Scientist: How does a small protein grip a surface that mixes oily side chains with exposed charges? That is the problem posed by this site on a bacterial ATP-binding region ATPase domain protein.

The target sequence: MSVDTFRVAARVERLAEAIAFVEDKATHFGLGPNKRFGLTLALEEAFVNICHHAYPDGQGEAELACDGDGDAFVLEIVDSGVPFDLLSLPEPDRASNISERAVGGLGVHFIRTFADSVRYHREGGRNILRITFNRG

The starting binder, a 68-residue minibinder: QNLRGLFADRDVARFERIGEMFHDAGYLDPDNPSFVQALDALTAGRTDEYQEAQRRLRDELMARVRAQ

A model of the two together, with the target as the first chain:
């Protein structure tokens, strides 16, 4: 089964292109409006976190891989930056670094509400966030 | 807070964009008091107020999402 892949510089300015790629694939799969909202929300949170945190010494890329065959639509969001699990973010600390995690926490709480599966793993120097939406 | 002024600008933009997404999806009125308070507090760097307003907003939004 062919997987559609899109590589893009990890810069917030490129978010619209990332969204357009993923929405095009989700539309062809026929993903419903609530799941499309969750897909875009997850992409927004994951991509912006890569832009801000994955490459502290320089710039890198994000890779988006979509597979919409069969019973599910799957998005993988991949970077080669420092280890970072978006799903393990703690509740914001009152005295903590607001710019690091406070804003990004809102959307993260909803990813699992809209997605059928969300998993993170680290492999071969890459962070891989896998988000699955079942058909229907 | 002054030491984080640059980061505050991008965090405000990110929060506004997330709010717009929830609004466009029908979950959030643009003048919702919790959203407005959170955005104002974030813009001003008032961390404690932001966290409390954001928590209320999260609970309100989750209730709306689950009511569908």
């Amino acid at each position: 089964m062919s997987v559609d892949t899109f590589r893009v510089a990890a810069r917030v300015e490129r978010l619209a292109e990332a969204i357009a790629f993923v929405e095009d694939k989700a539309t062809h799969f026929g993903l419903g409006p609530n799941k499309r909202f969750g897909l875009t929300l997850a992409l927004e949170e994951a991509f912006v976190n890569i832009c801000h945190h994955a490459y502290p010494d320089g710039q890198g890329e994000a890779e988006l891989a979509c597979d919409g065959d069969g019973d599910a639509f799957v998005l993988e969001i991949v970077d080669s930056g420092v280890p970072f699990d978006l799903l393990s973010l703690p509740e914001p600390d009152r005295a903590s670094n607001i710019s690091e995690r406070a804003v990004g926490g809102l959307g993260v709480h909803f990813i699992r509400t809209f997605a059928d599966s969300v998993r993170y793993h680290r492999e071969g120097g890459r962070n891989i966030l896998r988000i699955t939406f079942n058909r229907g | 807070q002054n030491l984080r002024g640059l980061f505050a600008d991008r965090d405000v933009a990110r929060f506004e964009r997330i709010g717009e997404m929830f609004h466009d999806a029908g979950y959030l009125d643009p003048d919702n008091p919790s959203f407005v308070q959170a955005l104002d507090a974030l813009t001003a760097g008032r961390t404690d107020e932001y966290q409390e307003a954001q928590r209320r907003l999260r609970d309100e939004l989750m209730a709306r999402v689950r009511a569908q």

Colleague: It has to cover the oily parts without stranding the charges. Every structure here is computed, as is every gain, loss or tie in binding. Each design is compared with the parent, the best one so far.

Scientist: If the binder carries Phe15Leu, Tyr50Phe, Gln51Thr and Met62Ile, is binding predicted to strengthen?

Colleague: No, it is predicted to weaken greatly, with no reliable pose. In the parent, binder Tyr50 hydrogen-bonds to the backbone of target Ala102, which a phenylalanine ring cannot do. With the changes bundled, though, none can be singled out.

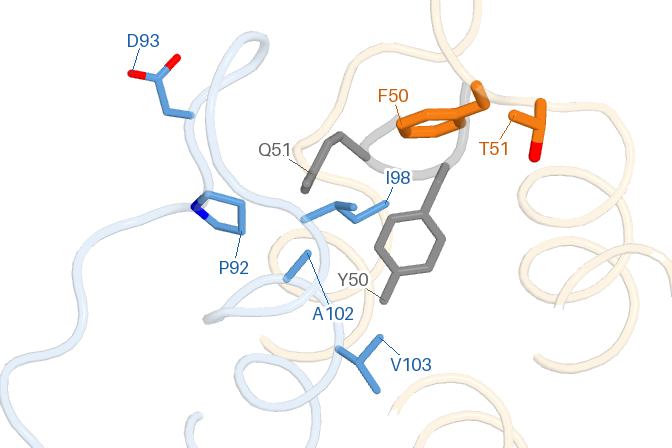
Binder Tyr50Phe and Gln51Thr overlaid on the parent's pose near target Pro92, Ala102 and Val103, with old side chains gray, new ones orange and target residues blue. Dashes in these pictures mark polar contacts in a single prediction; the description keeps to bonds found in a majority of the models.

Scientist: Is Asp11Tyr bad news for binding?

Colleague: Yes, predicted binding suffers badly. Binder Asp11, in the first helix, rests against target Ser99 and Val103. The tyrosine version finds no convincing placement, perhaps because the ring is too bulky there.

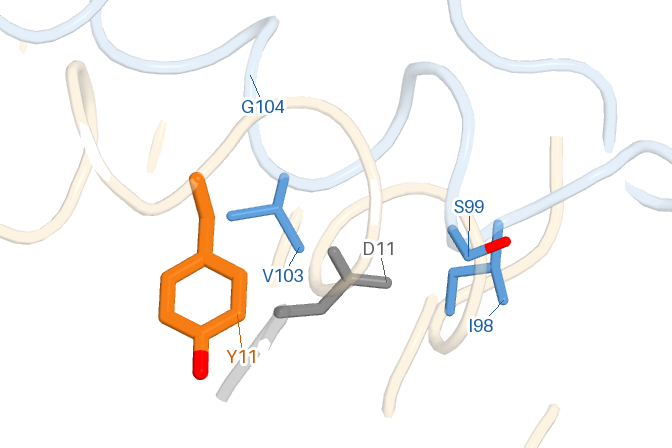
Binder Asp11Tyr overlaid on the parent's pose, beside target Ser99 and Val103.

Scientist: Any binding penalty from Met21Ala?

Colleague: Yes, a large predicted penalty. Binder Met21 lies across target Thr40, Leu41 and Glu44. Alanine probably cannot reach far enough to cover that stretch of helix, and the pose becomes uncertain.

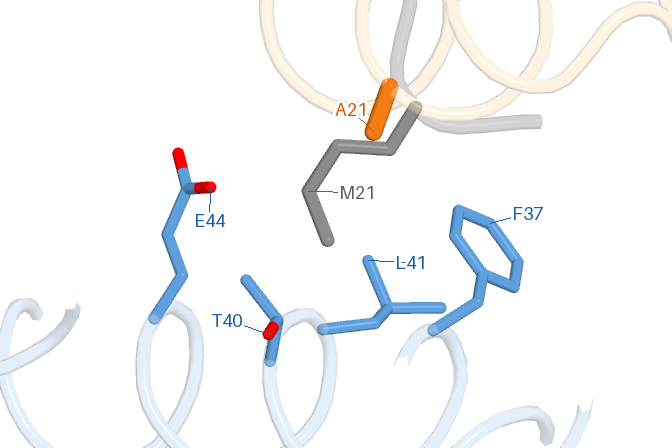
Binder Met21Ala with target Thr40, Leu41 and Glu44.

Scientist: Is Arg17Phe predicted to improve on the parent?

Colleague: No, it is a step backward. Binder Arg17 touches target Leu15 and forms a salt bridge with Glu44. Phenylalanine meets target Ile19 and Glu44 but has no charge to offer. Binder Arg14 picks up a bridge to that glutamate while losing its hydrogen bond to target Glu45's backbone, and binder Ile18 leaves target Leu41. The rearrangement apparently falls short.

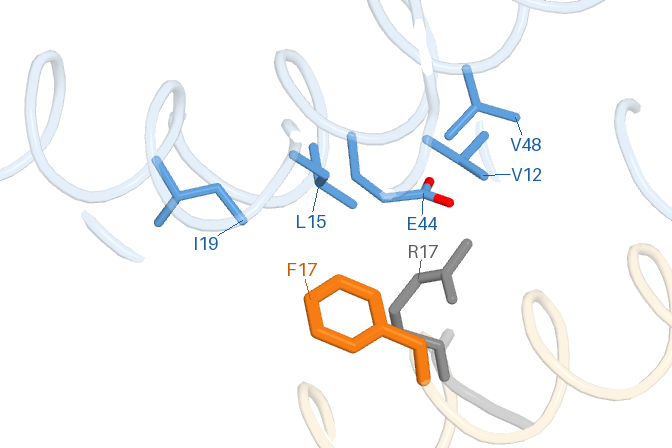
Binder Arg17Phe with target Leu15, Ile19 and Glu44.

Scientist: Would ordering Gln68Ser give me a better binder?

Colleague: No, a far worse one is predicted, without a dependable pose. Gln68 is the binder's last residue and only grazes target Asn34, so the contacts do not explain this.

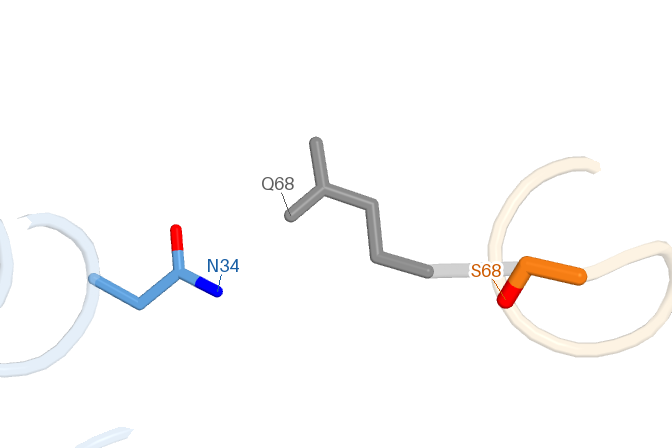
Binder Gln68Ser overlaid on the parent's pose, near target Asn34.

Scientist: Should Tyr27Asn count as a downgrade?

Colleague: Yes, a steep predicted downgrade, with no settled pose. Tyr27, in a binder loop, hydrogen-bonds to target Asn34 and leans on Phe37 and Phe114. Asparagine can hydrogen-bond too, but presumably lacks the reach and ring surface to do both jobs.

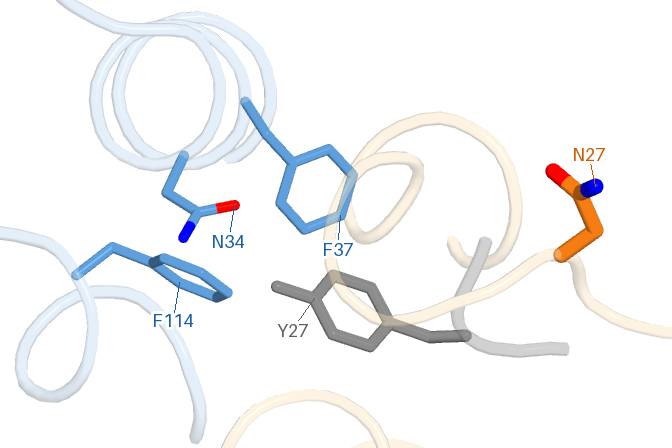
Binder Tyr27Asn overlaid on the parent's pose, with target Asn34, Phe37 and Phe114.

Scientist: With Met62Ile alone, would binding get stronger?

Colleague: Yes, it is predicted to, and this becomes the parent. In the binder's third helix, Met62 touches target Phe110 and Thr113; isoleucine keeps both and adds Phe114. Binder Phe22 also reaches target Phe114, binder Val65 meets target Phe37, and binder Arg58 bridges to target Asp93. Binder Arg14 and Arg17 give up some contacts, but the branched side chain seems to seat better against the aromatic patch.

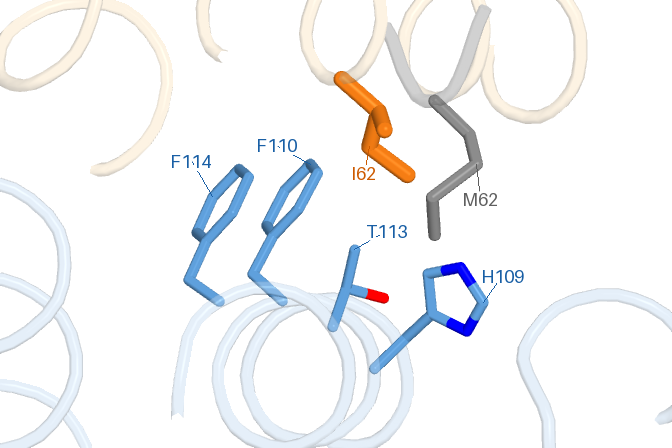
Binder Met62Ile with target Phe110, Thr113 and Phe114.

Scientist: Does Ala25Ile spell trouble?

Colleague: Yes, predicted binding drops sharply, and no clear pose emerges. Binder Ala25 sits against target Phe37, where there may be room for little more than a methyl group.

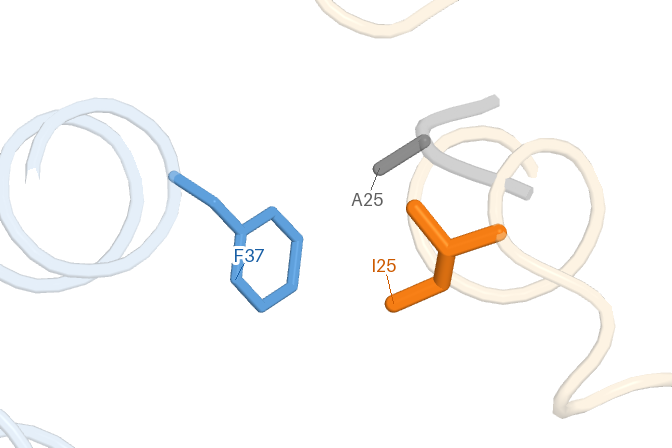
Binder Ala25Ile beside target Phe37.

Scientist: Is there a penalty for Ala8Ser, Ile18Thr, Thr47Ala and Ile62Met together?

Colleague: Yes, a heavy predicted one, with the pose left uncertain. This undoes the isoleucine that reaches target Phe114, shortens binder Thr47 against target Ile98, and puts a hydroxyl at binder position 18, near target Leu106. Any of these could contribute.

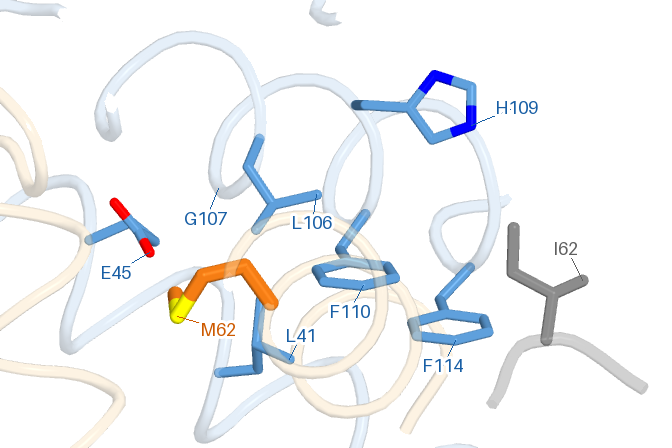
Binder Ile62Met overlaid on the parent's pose, with target His109, Phe110 and Phe114.

Scientist: Do Arg14His, Ile18Leu, Ser34Asp and Asp40Asn make an improvement?

Colleague: Yes, a predicted improvement, and all are carried forward. Binder His14 replaces arginine's salt bridge to target Glu45 with a hydrogen bond and packing, still touching Val103. Binder Ile18 only brushes the target in the parent, whereas leucine settles against target Glu45 and Leu106. Binder positions 34 and 40 make no lasting contact, and binder Thr47 slips off target Ile98. A closer fit of the first helix is plausible, but no change is isolated.

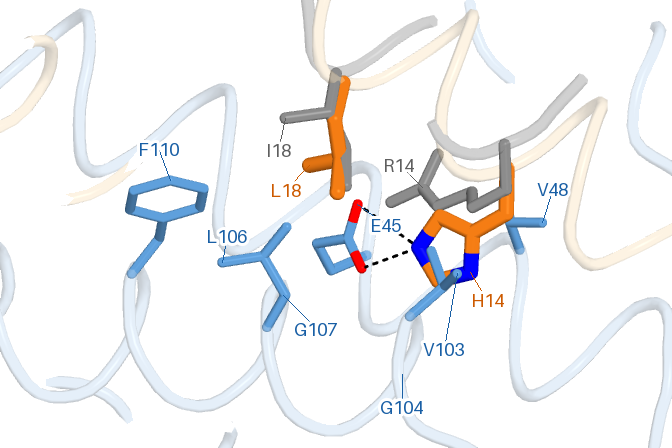
Binder Arg14His and Ile18Leu with target Glu45, Val103 and Leu106.

Scientist: Would Gly5Ala get me a better binder than I have now?

Colleague: No, about an equivalent one in the predictions, so the parent stays. Alanine generally suits a helix, but neither residue holds on to the target from here.

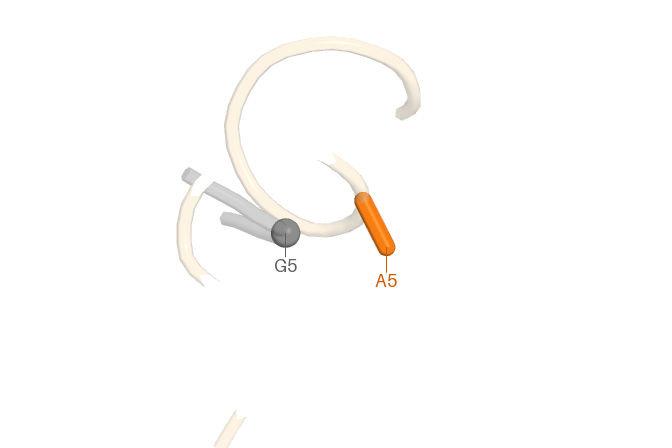
Binder Gly5Ala, with no target residue close enough to draw.

Scientist: Is Gln51Thr by itself a downgrade?

Colleague: Yes, a large predicted one, with no trustworthy pose. Binder Gln51 only skims target Pro92, Arg94 and Ala102, so its contacts explain little. Threonine branches close to the backbone and might unsettle the binder's third helix.

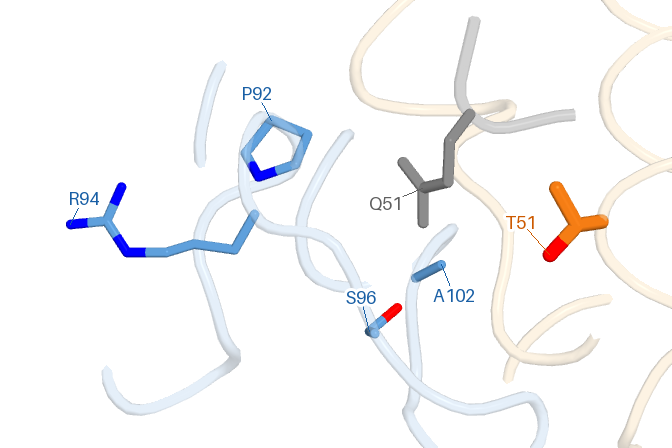
Binder Gln51Thr overlaid on the parent's pose, near target Pro92, Arg94 and Ala102.

Scientist: If it carries Arg17Pro, Phe22Met, Gln54Asn and Arg58Tyr, would binding strengthen?

Colleague: No, it is expected to weaken greatly, and the pose is unresolved. Binder Arg17 and Arg58 give up the charges that pair with target Glu44 and Asp93. Binder Phe22 loses its ring among the target's phenylalanines, and binder Gln54, bonded to target Pro92's backbone, gets shorter. Proline also disrupts helices, so there are many possible causes.

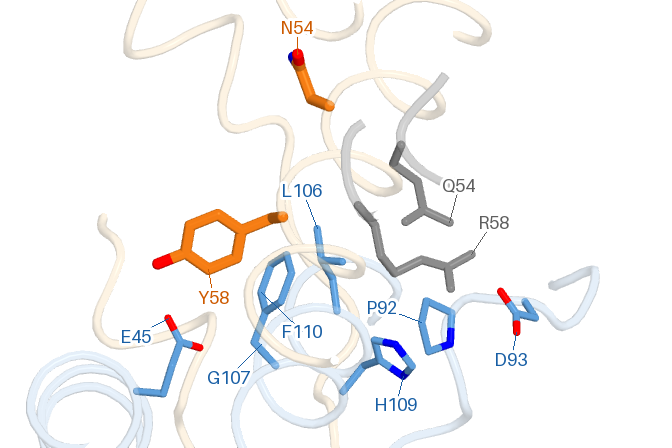
Binder Arg58Tyr and Gln54Asn overlaid on the parent's pose, with target Pro92, Asp93 and Leu106.

Scientist: Is Glu20Arg bad news?

Colleague: No, good news: predicted binding rises, making this the parent. Binder Glu20 has no steady partner, while arginine forms a salt bridge with target Glu44. Binder Arg17 adds a bridge to target Glu45, and binder Leu18 gains contact with target Gly107. Reversing the charge probably suits this acidic stretch.

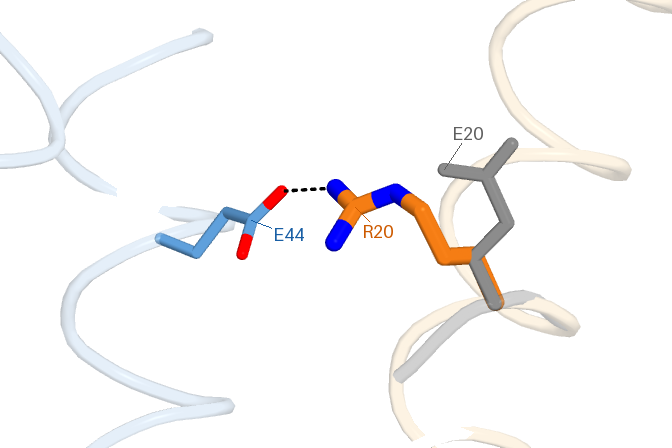
Binder Glu20Arg with target Glu44.

Scientist: Any penalty from Phe15Pro, Leu42Ile, Arg58Tyr and Gln68Arg?

Colleague: Yes, a severe predicted penalty, with no credible pose. Proline replaces a first-helix ring that covers target Val103 and Leu106, and tyrosine cannot keep binder Arg58's salt bridge to target Asp93. Both are plausible causes, though neither is tested alone.

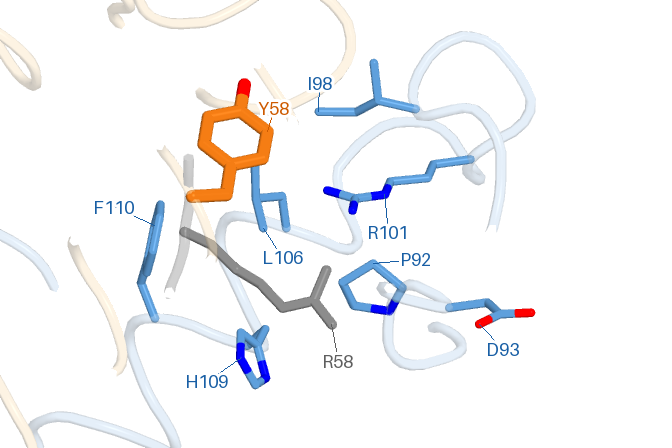
Binder Arg58Tyr with target Pro92, Asp93, Leu106 and Phe110.

Scientist: Is Leu42Tyr predicted to beat the parent?

Colleague: No, it is a step back. Leu42, in the binder's second helix, touches target Val103. Tyrosine keeps that and adds target Ile98, but binder Gln54 loses its hydrogen bond to target Pro92's backbone. The larger ring may nudge the target's loop out of place.

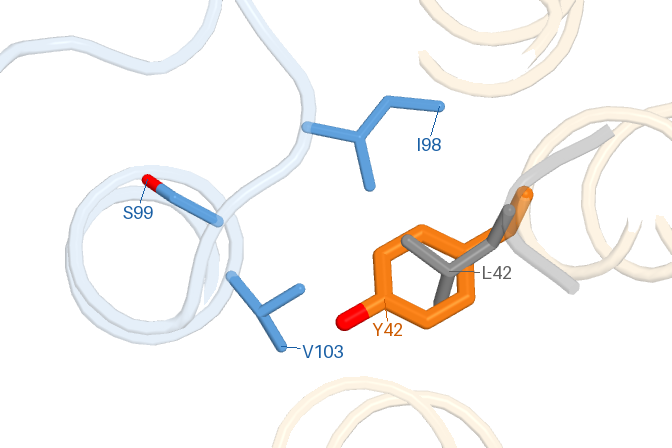
Binder Leu42Tyr with target Ile98 and Val103.

Scientist: Would ordering Met21Tyr, Phe22Met, Ala25Trp and Leu42Met give me a better binder?

Colleague: No, a much worse one is predicted. Binder Tyr21 hydrogen-bonds to the backbone of target Phe37 and Leu41, but abandons methionine's contacts with Glu44 and Glu45. Binder Trp25 adds target Arg36, while binder Met22 loses target Leu41 and Phe114, and binder Met42 scarcely reaches target Val103. Binder Arg17's bridge to target Glu45 also goes. The new contacts seem a poor trade.

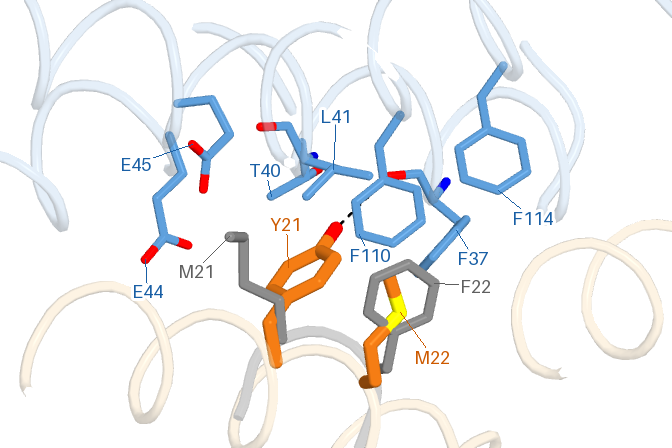
Binder Met21Tyr and Phe22Met with target Phe37, Leu41, Glu44 and Phe114.

Scientist: Should Gly5Ala, Leu18Tyr, Gln51Thr and Gln54Phe be considered a downgrade?

Colleague: Yes, a major predicted downgrade. Binder Tyr18 reaches target Leu41 and hydrogen-bonds to Glu45, but binder Arg17 loses its bridge to that glutamate. Binder Phe54 lies on target Pro92 and Leu106 without glutamine's backbone hydrogen bond, and binder position 51 shifts from target Ala95 to Asp93. Gln51Thr also fares badly alone in an earlier parent, so the rings need not be the cause.

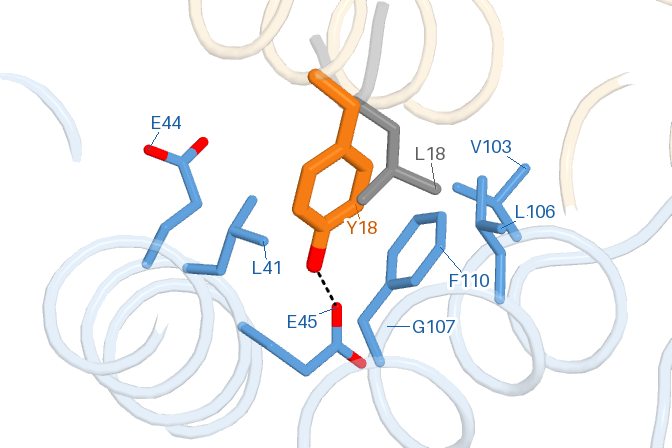
Binder Leu18Tyr with target Leu41, Glu45, Leu106 and Gly107.

Scientist: With Leu18Ala, would binding get stronger?

Colleague: No, it is predicted to become far weaker, with no firm pose. Binder Leu18 fits against target Glu45, Leu106 and Gly107, and alanine probably leaves a hollow in the middle of the interface.

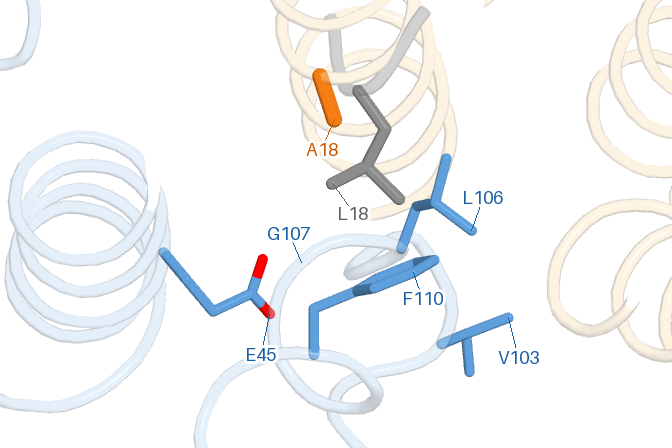
Binder Leu18Ala with target Glu45, Leu106 and Gly107.

Scientist: Which design comes out best overall?

Colleague: The one combining Met62Ile, Arg14His, Ile18Leu, Ser34Asp, Asp40Asn and Glu20Arg. It is predicted to bind far better than the start, and its interface is modelled with confidence.

Its sequence: QNLRGLFADRDVAHFERLGRMFHDAGYLDPDNPDFVQALNALTAGRTDEYQEAQRRLRDELIARVRAQ

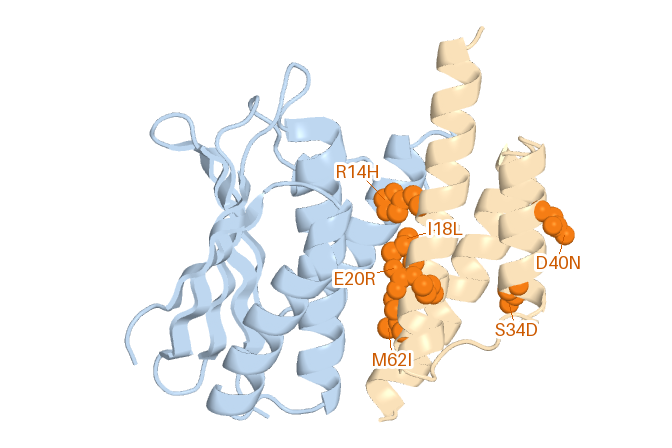
The whole final complex, with the target pale blue, the binder pale orange and side chains that differ from the start as orange spheres.

Scientist: So what does this target want from a binder?

Colleague: The predictions favor closely fitted hydrophobic side chains with matching charges alongside. Binder Phe22, Ile62 and Val65 cover the target's aromatic patch of Phe37, Phe110 and Phe114, with a small Ala25 and the hydrogen-bonding ring of Tyr27 at its edge. Binder Phe15, Leu18 and Met21 supply bulk against target Val103, Leu106 and Leu41.

Target Glu44 and Glu45 are best met by positive or hydrogen-bonding groups, here binder Arg17, Arg20 and His14. Along the target's loop, binder Arg58 pairs with target Asp93, and binder Gln54 bonds to target Pro92's backbone.

The predictions argue against shrinking binder positions 18, 21 or 27 to the small residues tried, putting rings at 11, 17 or 42, and placing isoleucine at 25 or threonine at 51. They also disfavor serine at 68, for reasons the contacts leave open. Extra contact is no guarantee of a predicted gain, especially when it comes at the cost of a salt bridge or hydrogen bond.